# Mutational analysis of a nanobody designed against ribosomal protein uL18

The target was large ribosomal subunit protein uL18 from Fokinia: MINRKRRAARTRVRMKLHNKSNRMRMTVFISNCHIYSQVIDDTSGNVLLAASTLSMKADSSSKPNYSNAACAVRLGQEIAKKCKEASIEKIIFDKGAKRYHGVVKAFAESARSSGLDF

The starting nanobody, numbered sequentially along its chain, was: QVQLVESGGGLVQAGGSLRLSCAASGRTSSIFAMGWFRQAPGKEREFVAVVLWSYGFTDYAHSVKGRFTISRDNAKNTVYLQMNSLKPEDTAVYYCAVESADNTRGGFDYWGQGTQVTVSS

In silico complex, binder last:
């Protein structure tokens, strides 16, 4: 009886810990040529915000490739600005199976430096 | 390796609506993104809307946000652009485009022939 009650209490605590994430999830998708990001509310499944390098002006480049560190920095600033405008400060960064380096790192560090907490 | 066939363009009065369609065929398993671009006379081609094929991500140019909606039917390999509250400045040739997952050249690597949209005042 006592061991069963203690086991049940631990299960409830673990369930609360798993259910207490209030952070939105910021994803990054990287193609060979572009970077795309969205901020998702996983409890509703709704996409709250999106940004991509497709909105950047392709001014002087004859071979536009926006999947690079400089564009990742600019996109990180943009998504963080959109988050601030929507009163979103705390997020979980979801890089998927990507390694934390290069374009992924540049994007994430820029978003963090621009005010996102993750 | 991917062919794109656009339809739905035409002449419409300001304030009206049009729906563009683009059917993809060929090596459609390689599609990463599909989108719409437009080019008005004397202007550079500009981004209008995009959808990522596997993720449901969508994004829009600022000038069309709230008026245009991109959607997809993955079973038919087709993307749609619903254009509402059309303005004369929306007059352009609209191009459907695909970015393939194995694209190494930059930009979108497959393009349709374009469909003319003309918005009269």

All structures and binding effects described here came from computation rather than measurement.

## 1. Positions 54, 57, 58 and 105

The starting nanobody, the first parent, received four mutations: S to K at position 54, F to M at position 57 and T to K at position 58 in CDR2, and R to E at position 105 in CDR3. F57 had rested against target Y36, S37, Q38 and A50, and T58 had grazed target A50; S54 and R105 had no stable partners.

The prediction was that these mutations would improve binding, and the design became the parent. M57 exchanged target A50 for F29, K58 brushed target Q38 and A50, and K54 remained free. E105 lightly touched target K63, suggesting a favorable pairing of charges, although no single mutation could be credited.

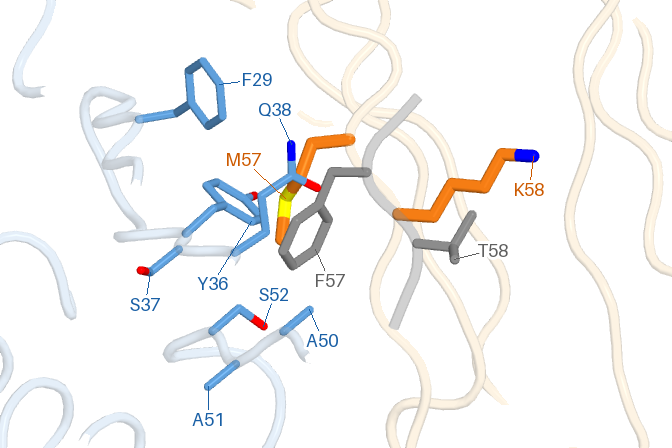
F to M at position 57 and T to K at position 58 near target F29, Y36, Q38 and A50, with old side chains gray, new ones orange and target residues blue. The close-ups each come from a single predicted structure, whose polar contacts are dashed; only those that persist from model to model count as bonds in the text.

## 2. Position 55

The mutation was Y to L at position 55 in CDR2, where the tyrosine lay against target F29.

This variant looked like a far worse binder than the parent in the predictions and was discarded. L55 still reached F29, but binder D59, A101 and N103 lost contacts with target A50, N32 and C33, respectively. Leucine probably supported the interface less well than a flat aromatic ring.

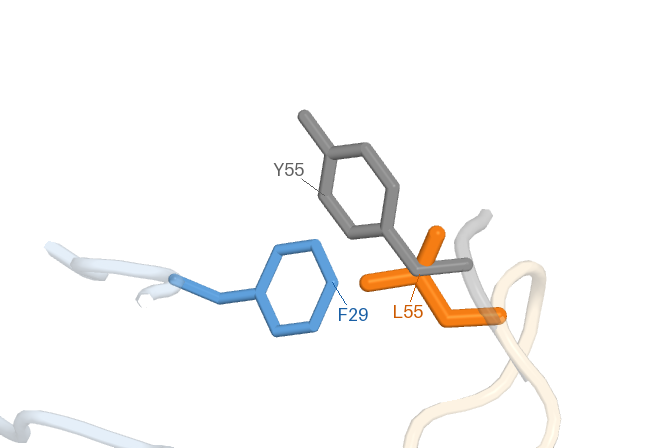
Y to L at position 55 beside target F29.

## 3. Positions 59 and 100

This design combined D to W at position 59 in CDR2 with S to N at position 100 in CDR3. D59 had touched target A50 and A51 and hydrogen-bonded to target S52, including its backbone; S100 had no lasting contact.

The pair seemed to leave predicted affinity intact, so the parent stayed. W59 spread across target F29, Y36, S37, Q38, A51 and S52, hydrogen-bonding to the S37 and A51 backbone, while N100 remained unengaged. The backbone of binder K58 bonded to target Q38, but binder M57 lost target Y36 and S37. Gains and losses may have cancelled.

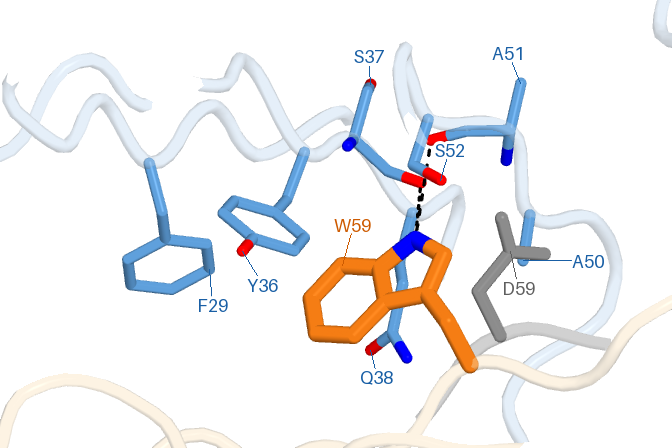
D to W at position 59 among target Y36, S37, Q38, A51 and S52.

## 4. Positions 32, 59, 102 and 104

The mutations were F to D at position 32, D to A at position 59, D to L at position 102 and T to S at position 104. F32, in CDR1, had covered target S31 and Y36, and D59 had bonded to target S52. D102 had only grazed target N32, and T104 was free.

Carrying these, the binder was expected to attach far less firmly and was dropped. No reliable binding geometry emerged. Removing both an aromatic ring and a hydrogen-bonding carboxylate was a plausible cause.

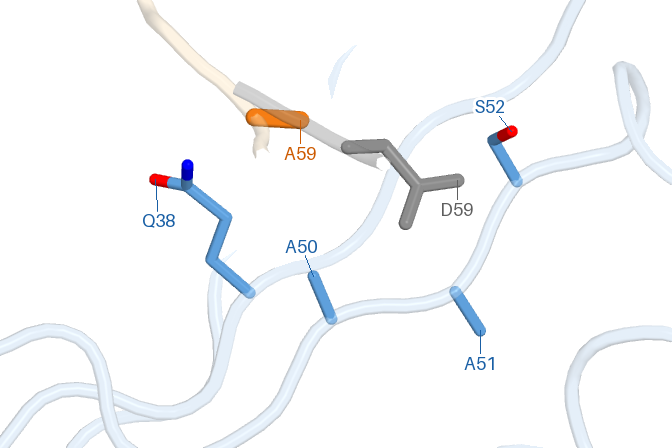
D to A at position 59 near target Q38, A50, A51 and S52.

## 5. Position 52

Here L to F at position 52 was examined. This CDR2 leucine had nestled against target F29 and Y36.

Predicted binding was greatly diminished, and the parent was retained. The variant could not be placed on the target with confidence. The space beside these target rings probably accommodated leucine but not the larger, rigid phenylalanine.

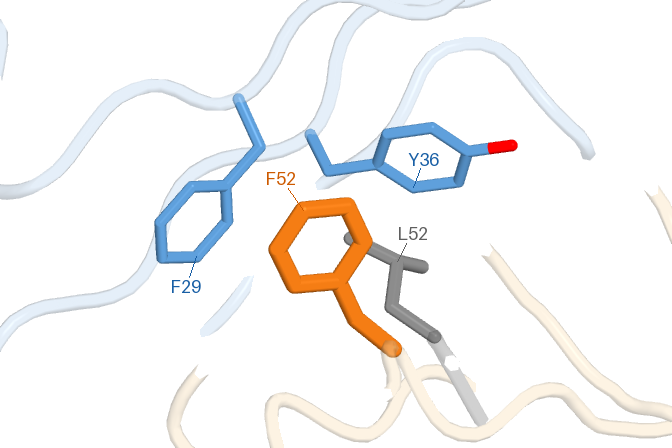
L to F at position 52 beside target F29 and Y36.

## 6. Positions 32, 55, 102 and 106

This design carried F to W at position 32, Y to K at position 55, D to T at position 102 and G to P at position 106. F32 had contacted target S31 and Y36, and Y55 target F29. D102 had skimmed target N32, and G106 target C33, K63 and P64.

If adopted, these mutations were predicted to compromise binding, so none was kept. W32 added target I30, K55 stayed against target F29, P106 met target K63, P64 and N65, and T102 disengaged. However, binder V50 lost target Y36, and binder E99 and A101 lost hydrogen bonds to target C33 and N32, respectively. These losses, or the missing ring at position 55, may have outweighed the new packing.

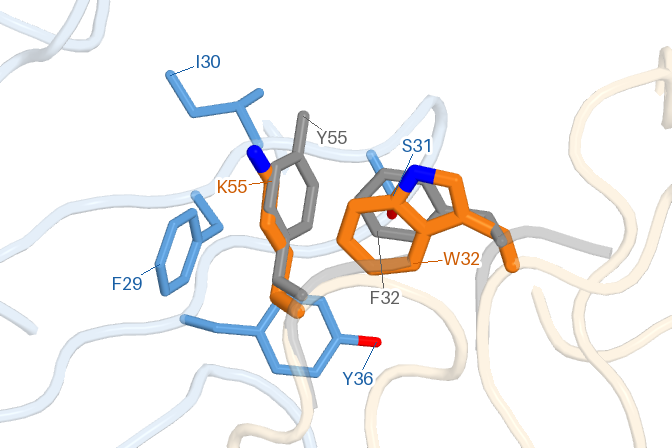
F to W at position 32 and Y to K at position 55 near target F29, I30, S31 and Y36.

## 7. Positions 52 and 55

L to Y at position 52 was paired with Y to Q at position 55. Both original residues had touched target F29, and L52 also met target Y36.

The double mutant looked far weaker than the parent by computation and was rejected. Its placement was uncertain. Crowding at position 52, as suspected in design 5, could have sufficed, although position 55 also lost its ring.

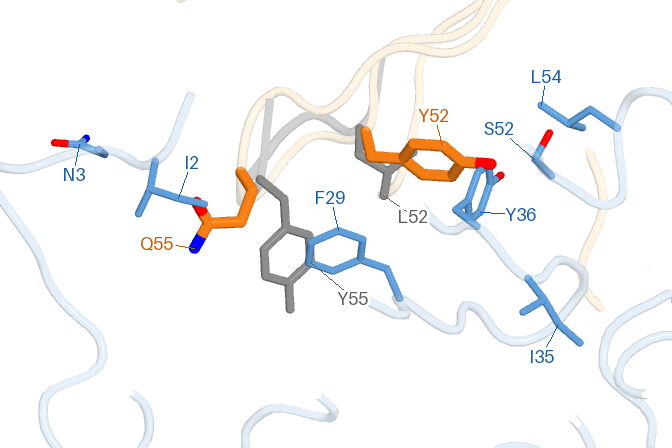
L to Y at position 52 and Y to Q at position 55, laid onto the parent's pose, near target F29 and Y36.

## 8. Positions 50, 55, 101 and 104

The mutations were V to I at position 50, Y to L at position 55, A to F at position 101 and T to V at position 104. V50 had adjoined target Y36 and L54, and Y55 target F29. The A101 backbone had bonded to target N32, while T104 had no regular partner.

The set seemed to diminish predicted affinity severely and was abandoned. No dependable complex was obtained. Because L55 alone had been very costly, little could be inferred about the other mutations.

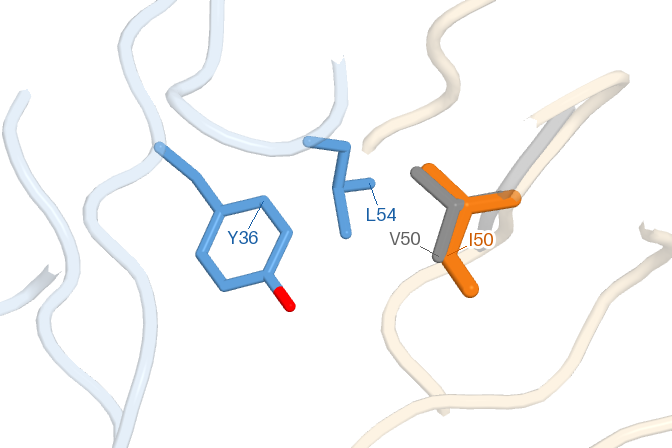
V to I at position 50 beside target Y36 and L54.

## 9. Position 55

Y to F at position 55 removed the hydroxyl from the ring facing target F29.

Carrying F55, the binder was expected to attach about as firmly, and the parent was unchanged. The contact with F29 persisted, suggesting that the ring mattered and the hydroxyl contributed little.

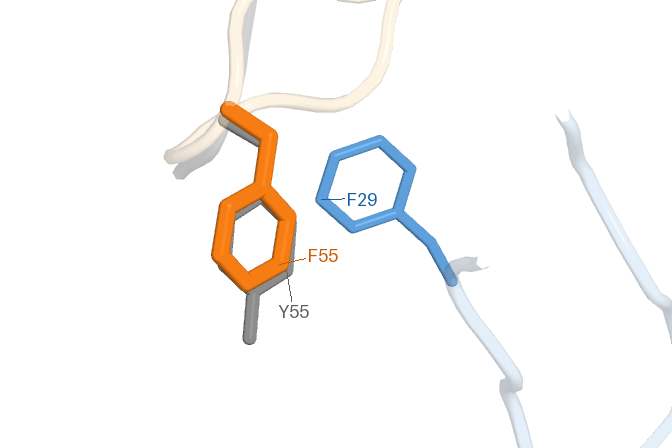
Y to F at position 55 beside target F29.

## 10. Positions 55 and 57

Here Y to R at position 55 and M to F at position 57 were examined. Both original residues had touched target F29, with M57 extending to target Y36, S37 and Q38.

Modelled binding was diminished, and neither was retained. R55 still met F29, and F57 added target A50 to the methionine's partners. The contacts did not explain the decline, though arginine may have substituted poorly for an aromatic ring.

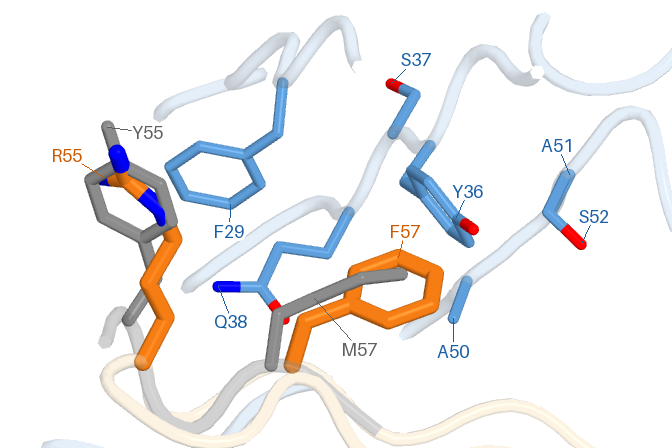
Y to R at position 55 and M to F at position 57 near target F29, Y36, Q38 and A50.

## 11. Position 55

Y to W at position 55 enlarged the ring system lying against target F29.

If tryptophan occupied this position, binding was predicted to improve, and the design became the parent. W55 kept the F29 contact; elsewhere, binder F32 gained target I30 and binder N103 lost target C33. The broader indole probably covered F29 more fully.

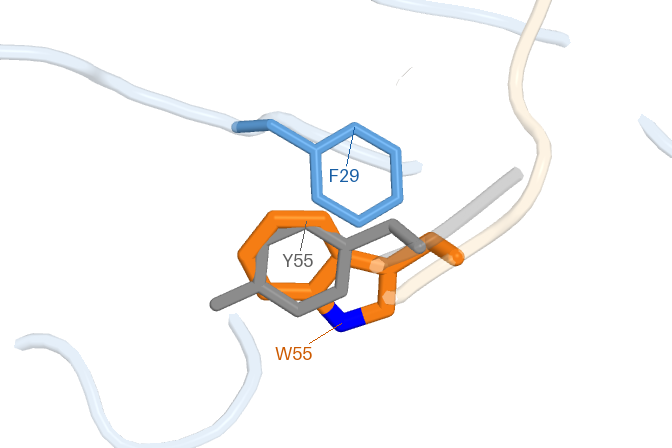
Y to W at position 55 beside target F29.

## 12. Positions 55, 99, 103 and 107

This design combined W to F at position 55 with three CDR3 mutations: E to R at position 99, N to Y at position 103 and G to P at position 107. W55 had covered target F29, and E99 had hydrogen-bonded to target S31, Y36 and the C33 backbone. The N103 backbone had bonded to target N32, and G107 had grazed target C33.

The variant looked like a much poorer binder in the predictions and was discarded. It found no trustworthy orientation. Replacing the hydrogen-bond acceptor at position 99 with a bulky cation was one likely cause, and proline may have distorted the loop.

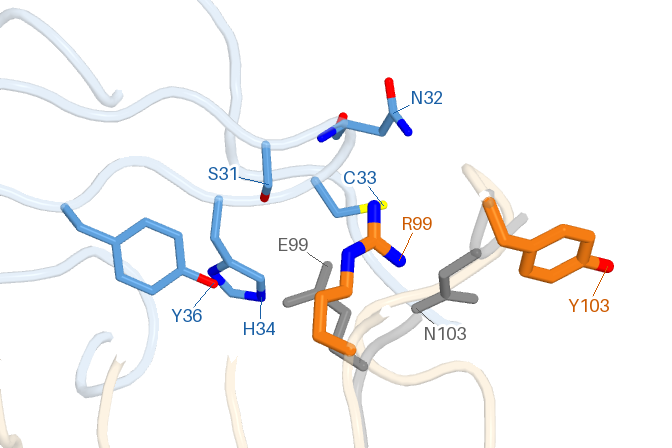
E to R at position 99 and N to Y at position 103 near target S31, N32, C33 and Y36.

## 13. Positions 57 and 99

M to F at position 57 accompanied E to D at position 99. M57 had contacted target F29, Y36, S37 and Q38, and E99 had linked target S31, Y36 and the C33 backbone.

The pair seemed to lower computed affinity and was not kept. F57 again added target A50, while D99 held S31 and Y36 but lost C33. Aspartate was probably too short to reach every partner, although F57 may have shared responsibility.

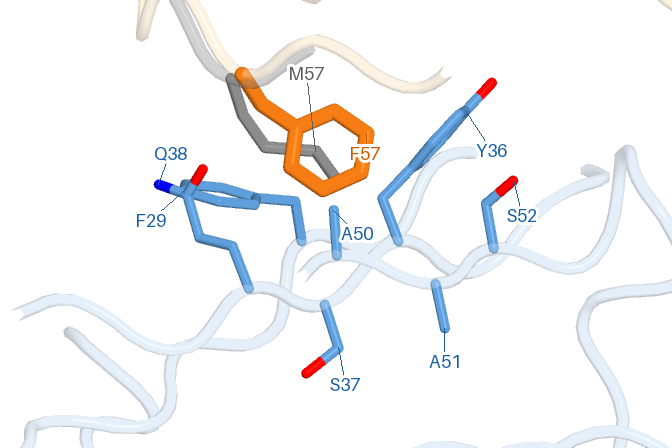
M to F at position 57 near target F29, Y36, S37, Q38 and A50.

## 14. Position 55

The mutation was W to K at position 55, where the indole rested on target F29.

Carrying K55, the binder was predicted to attach less firmly, so W55 stayed. Lysine still touched F29, but binder F32 lost target I30. A flexible, charged chain presumably offered F29 less nonpolar surface.

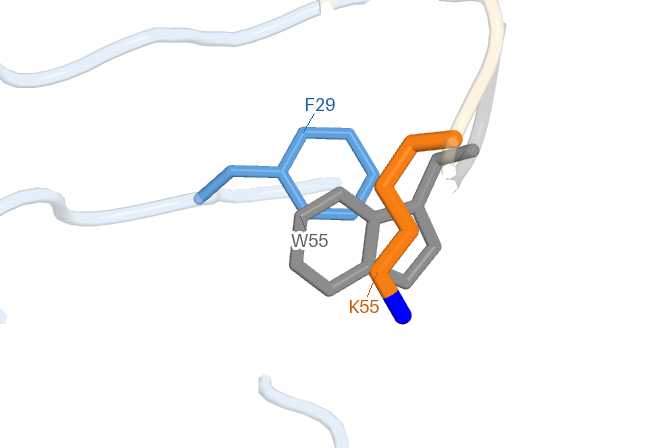
W to K at position 55 beside target F29.

## 15. Position 59

Here D to W at position 59 was examined alone. D59 had touched target A51 and hydrogen-bonded to target S52.

Predicted binding was enhanced, and the design became the parent. W59 made the same contacts as in design 3, spanning target F29, Y36, S37, Q38, A51 and S52 with hydrogen bonds to the S37 and A51 backbone. Binder K58 gained its backbone bond to target Q38, and binder N103 regained target C33. Binder V50 and M57 lost target Y36, and M57 also lost target S37. Broad coverage of these strands probably supplied the benefit. Design 3 had differed in carrying Y55 and N100, either of which might have masked it.

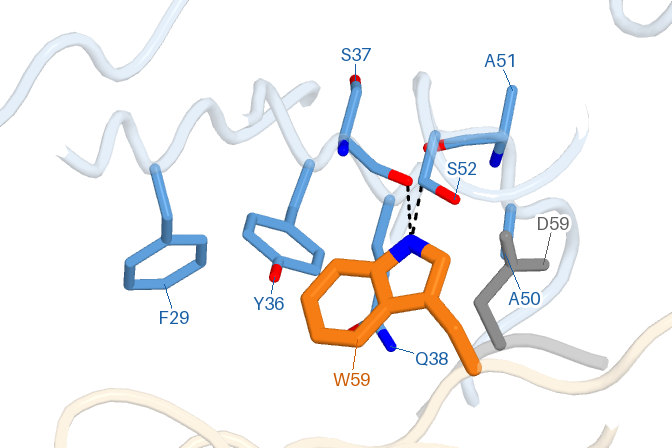
D to W at position 59 among target F29, Y36, S37, Q38, A51 and S52.

## 16. Position 55

W to K at position 55 was repeated in the parent carrying W59, again replacing the indole beside target F29.

If lysine were substituted, binding was predicted to suffer, and the parent was retained. K55 remained against F29, but W59 apparently could not compensate for the missing ring.

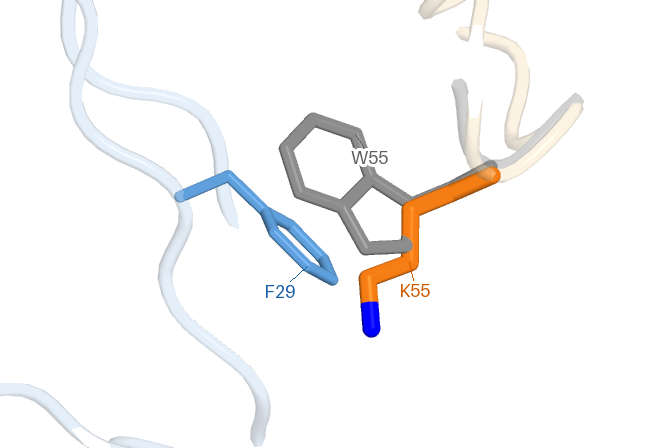
W to K at position 55 next to target F29.

## 17. Position 99

E to N at position 99 replaced the carboxylate bonded to target S31, Y36 and the C33 backbone.

This variant looked far weaker than the parent by computation and was rejected. N99 bonded to target S31 and N32 but lost Y36 and C33, and binder N103 also lost C33. The shorter, neutral amide suggested that both the reach and the charge of glutamate mattered.

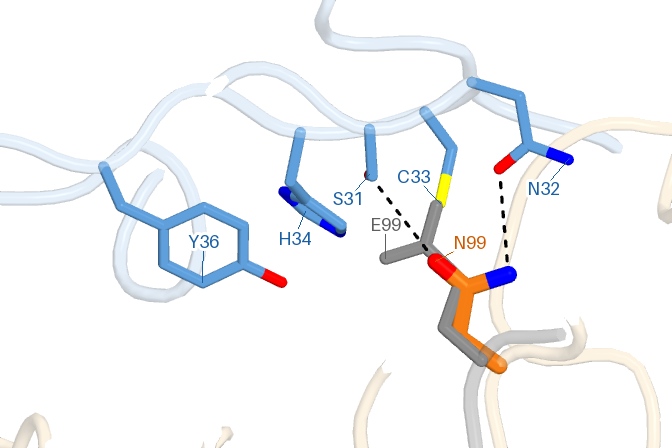
E to N at position 99 near target S31, N32, C33 and Y36.

## 18. Positions 32 and 101

F to Y at position 32 was combined with A to E at position 101. F32 had leaned on target S31, and the A101 backbone had bonded to target N32.

The pair seemed to enhance predicted affinity and became part of the parent. Y32 kept S31 and added a hydrogen bond to the target I30 backbone, while E101 preserved the N32 bond. The new hydroxyl offered a plausible explanation, but an acidic residue might also have suited this basic target, and neither mutation was tested alone.

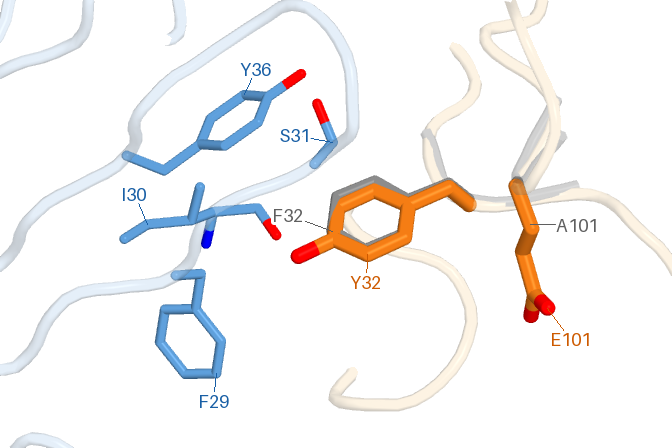
F to Y at position 32 and A to E at position 101, with target F29, I30, S31 and Y36.

## 19. Positions 32 and 54

The mutations were Y to D at position 32 and K to T at position 54. Y32 had engaged target S31 and the I30 backbone; K54 had no consistent partner.

Carrying both, the binder was expected to attach far less firmly, and the parent stood. D32 only brushed S31, and T54 remained free. Binder E99 lost its bond to target Y36, and binder N103 lost target C33. Loss of the ring was the likelier cause, and the added negative charge may have disturbed E99.

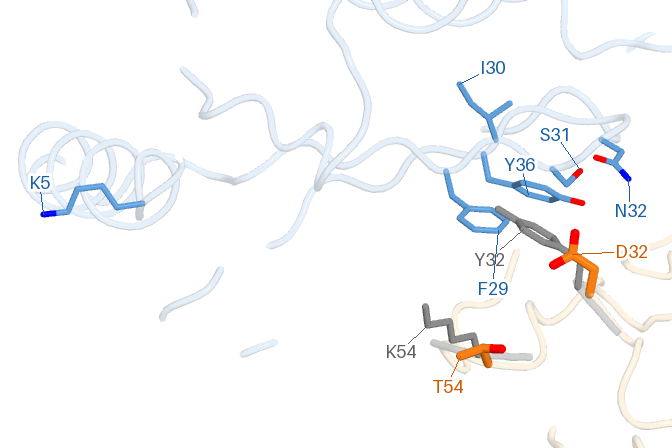
Y to D at position 32 and K to T at position 54, with target F29, I30, S31 and Y36.

## The best design and the preferences of the target

Design 18 was the best overall, with a confidently modelled interface and far stronger predicted binding than the starting nanobody: QVQLVESGGGLVQAGGSLRLSCAASGRTSSIYAMGWFRQAPGKEREFVAVVLWKWGMKWYAHSVKGRFTISRDNAKNTVYLQMNSLKPEDTAVYYCAVESEDNTEGGFDYWGQGTQVTVSS

It carried Y32, K54, W55, M57, K58, W59, E101 and E105.

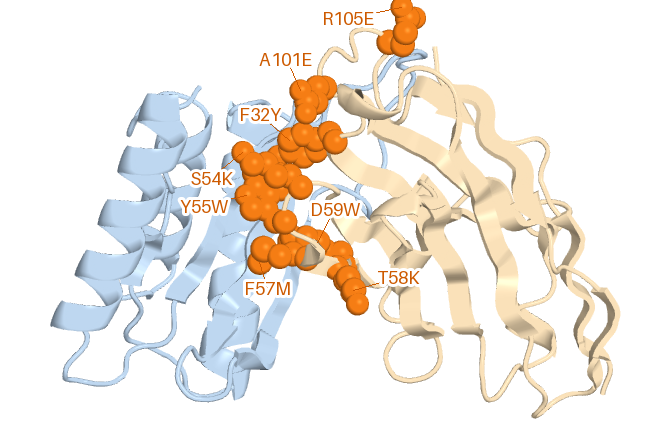
The final complex, with the target pale blue, the binder pale orange and side chains differing from the start as orange spheres.

On the target's strands, the predictions favored nonpolar coverage from CDR2. Target F29 was best served by an aromatic residue at binder position 55, especially tryptophan, alongside a compact leucine at position 52. Tryptophan at position 59 spanned target Y36 to Q38, A51 and S52, with M57 beside it. Binder F47, V50 and F108 contacted target L54, although their preferences were not established.

Around target I30 to C33, the predictions favored precise hydrogen bonding: glutamate at binder position 99 and, less certainly, tyrosine at position 32. The backbones of binder E101 and N103 bonded to target N32, and binder E105 formed a salt bridge with target K63, though its benefit was never isolated.

The predictions argued against aromatic residues at binder position 52, leucine or lysine at position 55, and shortening or neutralizing E99. Aspartate at position 32 and a return to phenylalanine at position 57 were also suspect, although both appeared only alongside other mutations.